Scientist: The target is a Cytophagales response regulator with CheY-like receiver, AAA-type ATPase and DNA-binding domains. Its sequence, possibly just one domain, is: MRKRVLIVEDDYFVRTLLNFLLKEQFEVVTVENGHKGLIWMDKGNLPDLILSDIDMPQLDGFDLLNHLKRSGYYRDIPVIMLTGFDDSATKDRCMTAGAAGCLTKPFNPPDLLKAINLVIDNHKQSVADA

The starting design is a 76-residue minibinder: QEEDEDDDDEERREDVREFREILEKFYPRAKKHVESDEKRGKKQGISKRPAEAMVTFLEMMLDYVEKLEEEYDARQ

This is the structural model for those sequences.
């Protein structure tokens, strides 16, 4: 069974791009904001990884990440953050907040796919060893 | 003849075609936006992200799609 990726992104073009890039390898679900992502999960749906933009109106990617990490059900779901800023402060903030990775836009499609697979494989291996 | 593999290839080729159409729709709009900014200067705070970064992103995606199309064509 394919691993499931939830994409949280408010920009239609970026959502379409990410869906296209990932749907060959993953089951892809897209939502326009963090609130809709939480609703989707509260209905009993769990992704294997969340790919979230940081700069979103109302509930930004850090707000979403903090919410997930406070939940006993959701805190183990790895989150990769997407940012339009290529600076060390933003990447450090992502990792300090508990993100599994942080990628800068624009990104290379192979680099994105590699990052997602690495995070999913590391998470699965950790669970199996336990 | 293995129909499951042929169906997968055709479905993926259709997906790539649809995505190329989306890219080709957005690319001229992104380039026009960059040209307008250069002429007028940037007096509107419309976006935090440079229009040039979006054009670069679209060019990378068009190149990636072209490589996918070449790979699918080479299989046949």
């Amino acid at each position: 069974m394919r691993k499931r990726v939830l994409i949280v992104e408010d920009d239609y073009f970026v959502r379409t791009l990410l869906n296209f890039l990932l749907k060959e390898q993953f089951e892809v679900v897209t939502v326009e904001n963090g609130h809709k992502g939480l609703i989707w999960m509260d209905k009993g749906n769990l992704p294997d990884l969340i790919l979230s933009d940081i700069d979103m109106p109302q509930l930004d990617g850090f707000d979403l990440l903090n919410h997930l990490k406070r939940s006993g059900y959701y805190r183990d779901i790895p989150v990769i953050m997407l940012t339009g800023f290529d600076d060390s402060a933003t990447k450090d903030r992502c990792m300090t907040a508990g993100a599994a990775g942080c990628l800068t836009k624009p990104f290379n499609p192979p680099d994105l796919l590699k990052a997602i697979n690495l995070v999913i494989d590391n998470h699965k291996q950790s669970v199996a060893d336990a | 003849q293995e129909e499951d593999e042929d169906d997968d290839d055709e479905e993926r080729r259709e997906d790539v075609r649809e995505f190329r159409e989306i890219l080709e729709k957005f690319y001229p709009r992104a380039k026009k936006h960059v040209e307008s900014d250069e002429k007028r200067g940037k007096k509107q705070g419309i976006s935090k992200r440079p229009a040039e970064a979006m054009v670069t992103f679209l060019e990378m995606m068009l190149d990636y799609v072209e490589k996918l199309e070449e790979e699918y064509d080479a299989r046949q």

What does the site look like?

Colleague: It is largely hydrophobic. Target helices supply F13, T16, L17, F20, L21, K23, P109, P110 and L113, and loops add E24, P106, F107 and N108. Nothing here is measured; every structure and effect on binding is a model's prediction. Each design is compared with its parent, the best one so far.

Scientist: Do D15E and Y64W make the starting binder stick better?

Colleague: No, predicted binding is worse. They lengthen an acid in helix 1 and enlarge a ring in helix 2. Neither design can be placed reliably on the target, so contacts offer no explanation.

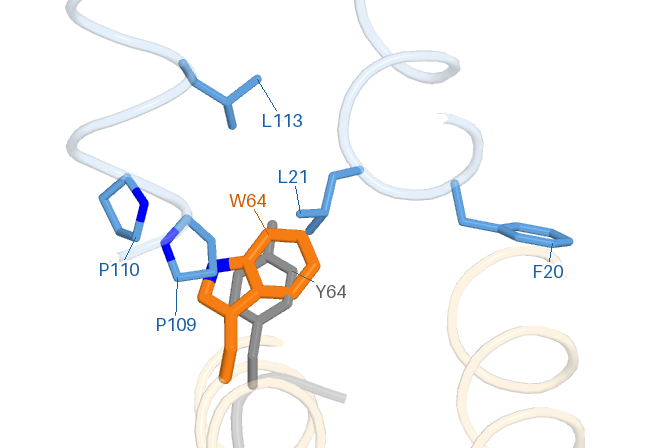
Y64W near target F20, L21, P109 and P110, with the old side chain gray, the new one orange and target residues blue. These views use one predicted model apiece and draw its polar contacts as dashes; the description keeps to bonds found in a majority of the models.

Scientist: Do M61I and Y72E leave affinity intact?

Colleague: No, predicted affinity drops. Helix 2 trades a flexible side chain for a branched one, and a ring for an acid. With no dependable pose, the cause is unclear.

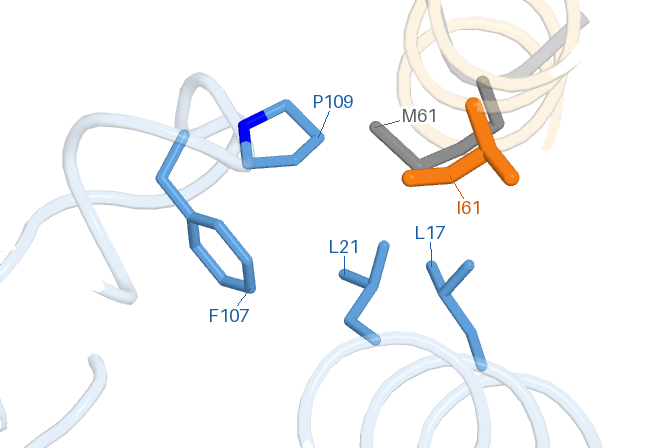
M61I near target L17, L21, F107 and P109.

Scientist: Is binding worse or better with F57Y and M60I?

Colleague: Neither, by prediction. Adding a hydroxyl and a branched side chain to helix 2 leaves the binder's placement uncertain. The starting design remains the parent.

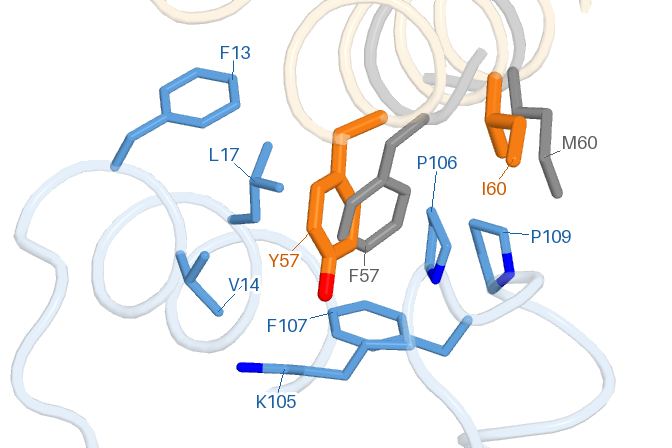
F57Y and M60I near target F13, L17, P106 and F107.

Scientist: Does F19M make it stick better?

Colleague: Yes, predicted binding improves, and this becomes the parent. The binder now has a credible pose, with M19 in helix 1 resting against target T16, L17 and F20. Flexible methionine may fit among them more easily than a rigid ring.

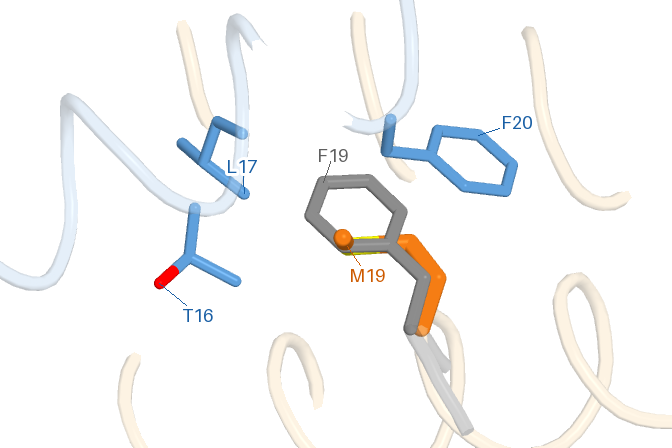
F19M beside target T16, L17 and F20.

Scientist: Is affinity unchanged by F26A, H33K and F57Q?

Colleague: No, predicted affinity rises greatly, and all three carry forward. Binder F57 lies against target L17, L21 and F107; Q57 instead meets P106 and F107 and hydrogen-bonds to the F107 backbone. Binder A26 keeps the contact with target F13 using less bulk, and position 33 has no consistent contact either way. An amide pairing with the loop's backbone could help fix the pose, but no replacement can take sole credit.

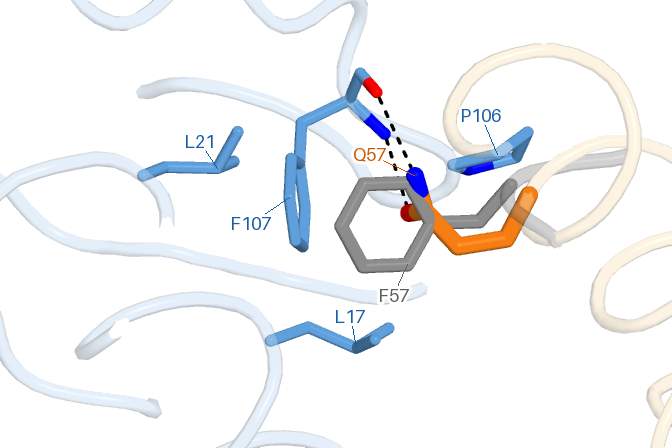
F57Q beside target L17, L21, P106 and F107.

Scientist: Is binding worse or better with R12K, M19R and A26T?

Colleague: Far worse in the prediction, and the pose becomes unreliable. In the parent, R12 grazes target E24, A26 meets target F13, and M19 covers target T16, L17 and F20. Putting arginine's charge on that mostly nonpolar patch is a plausible cause, though the other replacements may contribute.

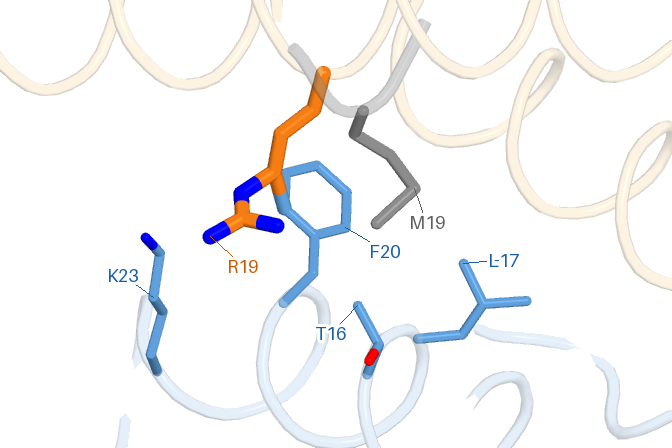
M19R near target T16, L17, F20 and K23.

Scientist: Do A53L and L58I strengthen binding?

Colleague: Yes, modelled binding improves, making this the parent. Both sit in helix 2. Before and after, position 53 only brushes target P106 and position 58 rests on target F13, so the contacts don't explain the gain.

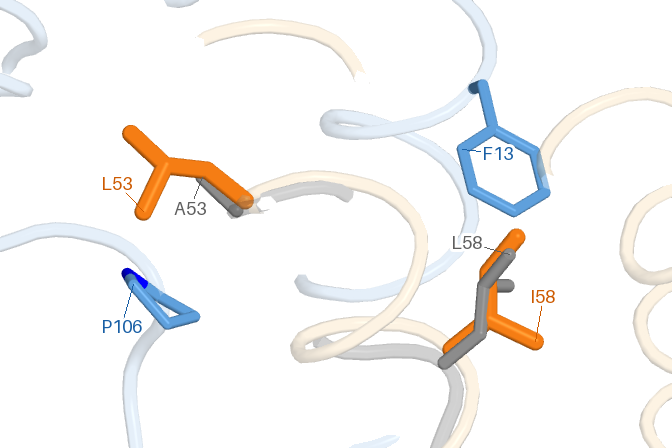
L58I and A53L with target F13 and P106.

Scientist: Do R12Q and Q76L leave affinity intact?

Colleague: Yes, predicted affinity holds, and the parent stays. Binder R12 forms a salt bridge with target E24; Q12 stays against it and makes a hydrogen bond instead. Position 76, at the binder's tail, has no lasting contact in either form.

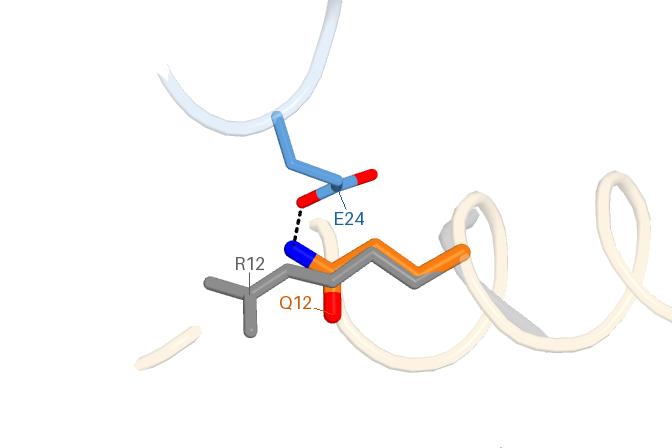
R12Q beside target E24.

Scientist: Is binding worse or better with R12N, D15M and Q57E?

Colleague: Much worse, as computed. Binder N12 loses the salt bridge to target E24, and M15 loses the one to target K23, only skimming K23 and F20. Binder E57 keeps glutamine's contacts with target P106 and F107, including the backbone hydrogen bond. Losing both bridges could be costly, as could partly burying a new charge, and this design cannot separate the two.

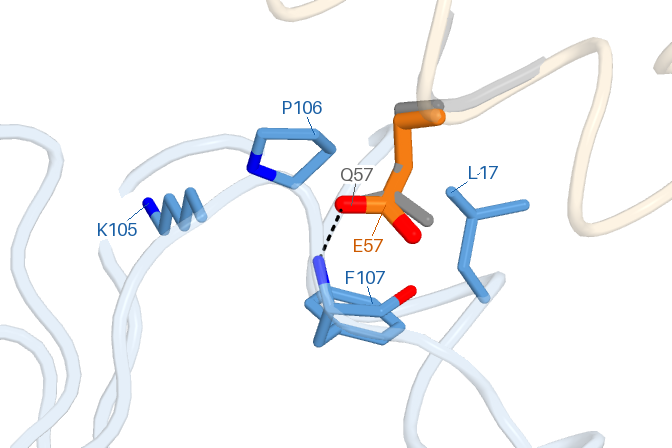
Q57E near target L17, K105, P106 and F107.

Scientist: Does R12Q alone make it stick better?

Colleague: No, predicted binding stays roughly where it was. A hydrogen bond to target E24 again replaces the salt bridge, suggesting that a neutral polar side chain can serve here.

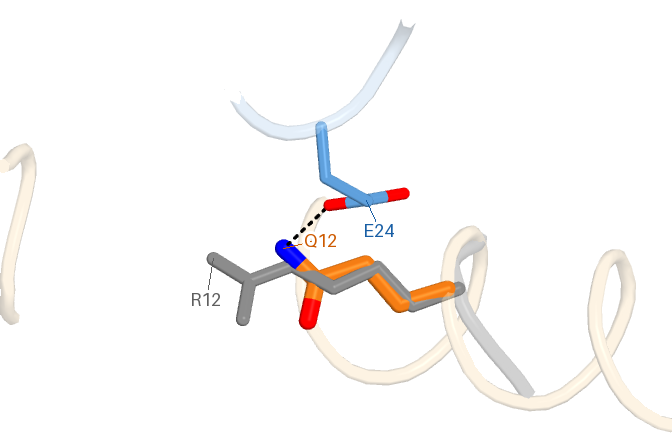
R12Q with target E24.

Scientist: Do I58M and M61P preserve affinity?

Colleague: No, predicted affinity falls sharply, and no trustworthy pose remains. The parent's I58 touches target F13, while its M61 spans target L17, F20 and L21. Proline has less reach and lacks the backbone NH that a helix uses for hydrogen bonding, so it may spoil both the packing and helix 2. Its effect isn't isolated from I58M, however.

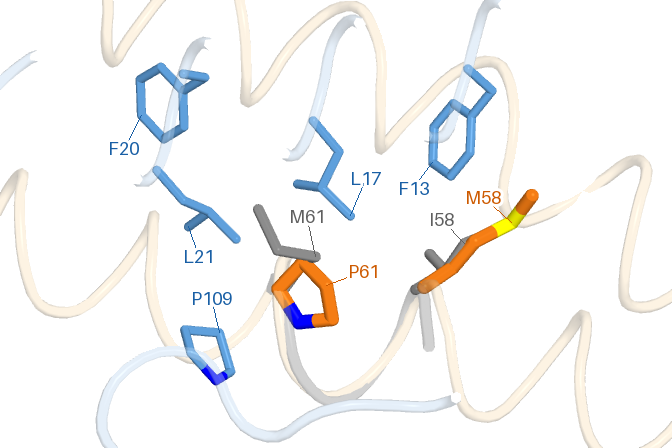
M61P and I58M near target F13, L17, F20 and L21.

Scientist: Is binding worse or better with I22F and M60L?

Colleague: Neither; the prediction is about the same. Binder F22 keeps isoleucine's contact with target F13 and adds Y12, T16 and L17. Position 60 stays on target P106, and binder Q57 gains target L17. Broader contact brings no evident benefit, so the parent stays.

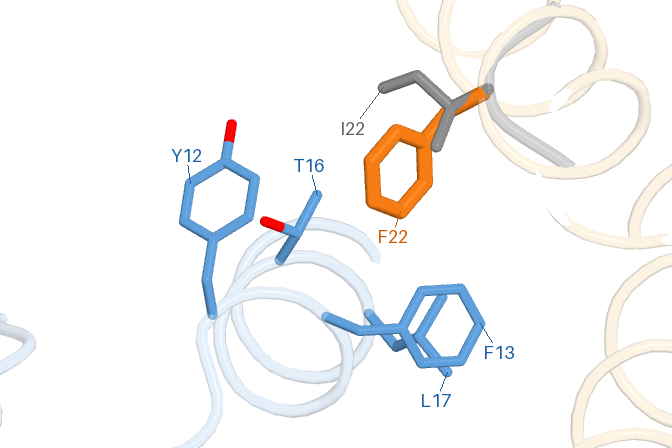
I22F beside target Y12, F13, T16 and L17.

Scientist: Do R49H and L68F improve binding?

Colleague: No, modelled binding hardly moves. Position 49 makes no stable contact either way. Binder F68 loses leucine's contact with target F20, while binder R12 gains a hydrogen bond to that residue's backbone. These shifts may cancel, or both may be minor.

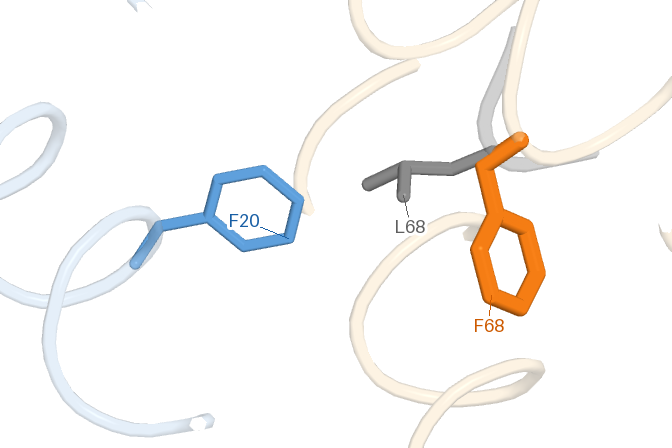
L68F near target F20.

Scientist: Do D15R and Y72Q leave affinity intact?

Colleague: Yes, it is predicted to hold. Reversing the charge at binder position 15 moves its salt bridge from target K23 to E24, and Q72 loses tyrosine's faint touch on E24. With opposite charges side by side, the target apparently offers a partner for either sign.

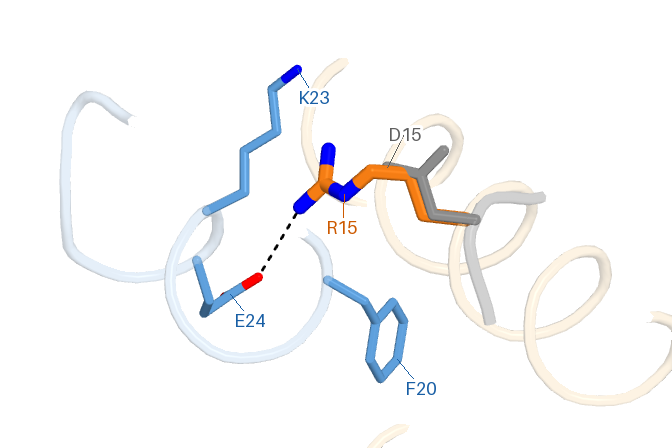
D15R near target F20, K23 and E24.

Scientist: Is binding worse or better with Y72V?

Colleague: Neither, according to the model. Valine gives up the glancing contact with target E24, which seems to contribute little.

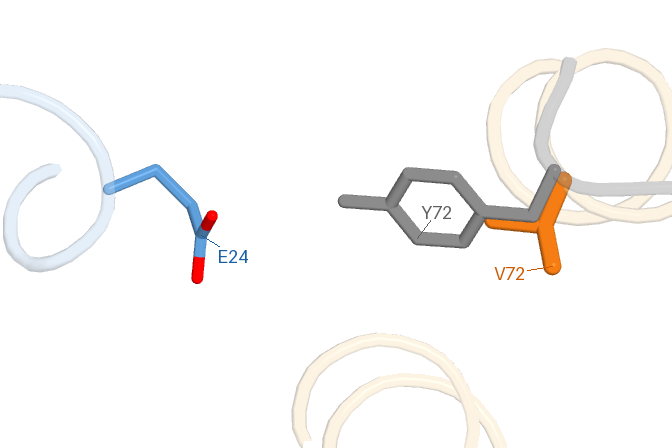
Y72V near target E24.

Scientist: Does R13L make it stick better?

Colleague: No, expected binding is about the same. Neither arginine nor leucine at this helix 1 position engages the target consistently, which probably explains why.

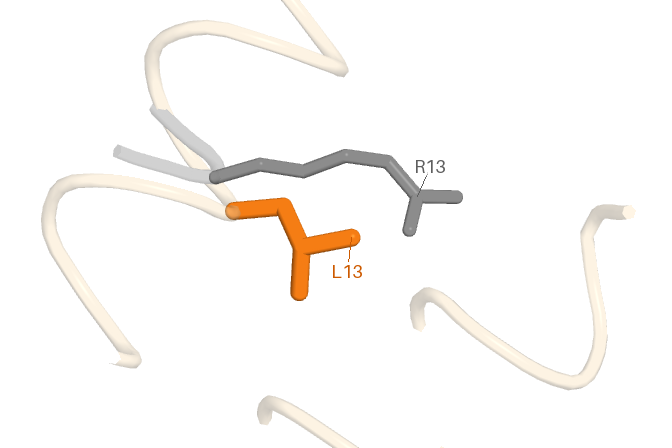
R13L, with no target residue close enough to draw.

Scientist: Do M19Y, L23Y and L53I preserve affinity?

Colleague: No, predicted affinity drops steeply. Binder Y19 still meets target T16, L17 and F20, but Y23 loses leucine's light contact with target F13 and L17. Binder I53 now presses on target K105 and P106, and Q57 gains target L17. Meanwhile, binder I58 leaves target F13 and binder Y64 leaves target F20. The bulky rings may shift the helices out of their fit, though blame can't be assigned individually.

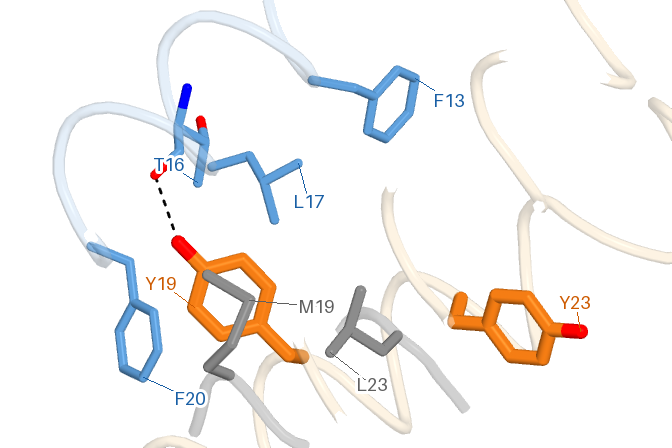
M19Y and L23Y near target F13, T16, L17 and F20.

Scientist: Is binding worse or better with R12Y, L23T and I58T?

Colleague: Worse, by prediction. Binder Y12 touches target E24 without the salt bridge, and both threonines lie against target F13. Binder D15, M19 and M54 gain target F20, F13 and V14 respectively, while binder I22, M61 and Y64 lose target F13, L21 and F20. Small polar threonines may suit this greasy surface poorly, but the lost bridge could also matter.

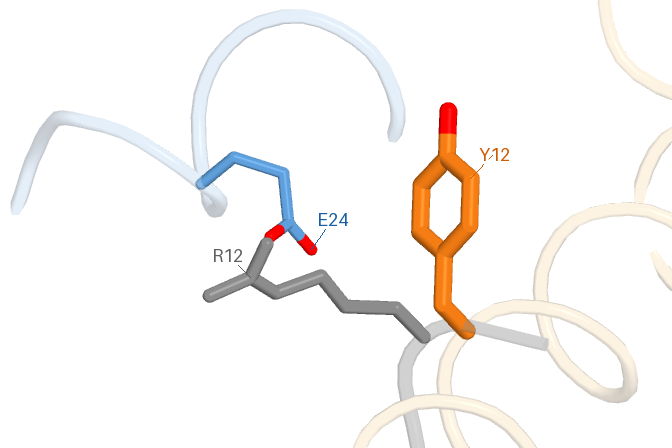
R12Y beside target E24.

Scientist: Which design is best overall?

Colleague: The one carrying F19M, F26A, H33K, A53L, F57Q and L58I. It has a confidently modelled interface and is predicted to bind far better than the start. Its sequence is: QEEDEDDDDEERREDVREMREILEKAYPRAKKKVESDEKRGKKQGISKRPAELMVTQIEMMLDYVEKLEEEYDARQ

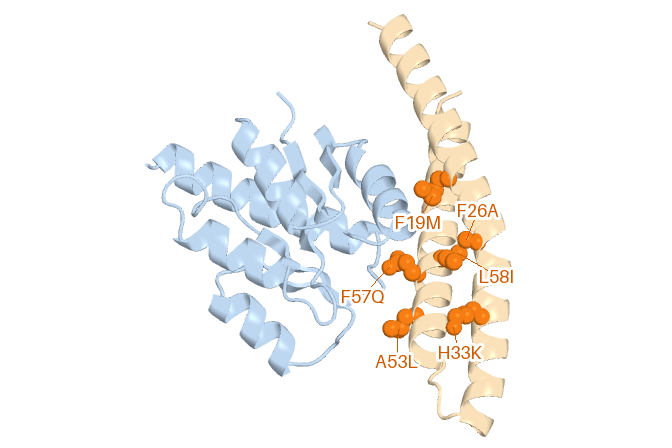
The final complex, with the target pale blue, the binder pale orange and side chains that differ from the start as orange spheres.

Scientist: What does this target want from a binder?

Colleague: The predictions favor two helices presenting a mostly nonpolar face. Flexible methionines at binder positions 19 and 61 cover target L17 and F20, with binder V16, Y64, V65 and L68 also gathered around F20. Binder Y64 extends to target L21, P109 and P110. Binder I22, A26, M54 and I58, all nonpolar and nonaromatic, surround target F13, although phenylalanine is tolerated at 22.

At the target loop, binder T56 and M60 rest on P106, and neutral Q57 hydrogen-bonds to the F107 backbone. Of the retained replacements, only F19M shows its benefit alone. Near target K23 and E24, the predictions favor polar partners: arginine or glutamine at binder position 12, and aspartate or arginine at 15.

The warnings all come from combined replacements. They argue against arginine or tyrosine at 19, proline at 61, threonines at 23 and 58, and removing both salt bridges while putting an acid at 57.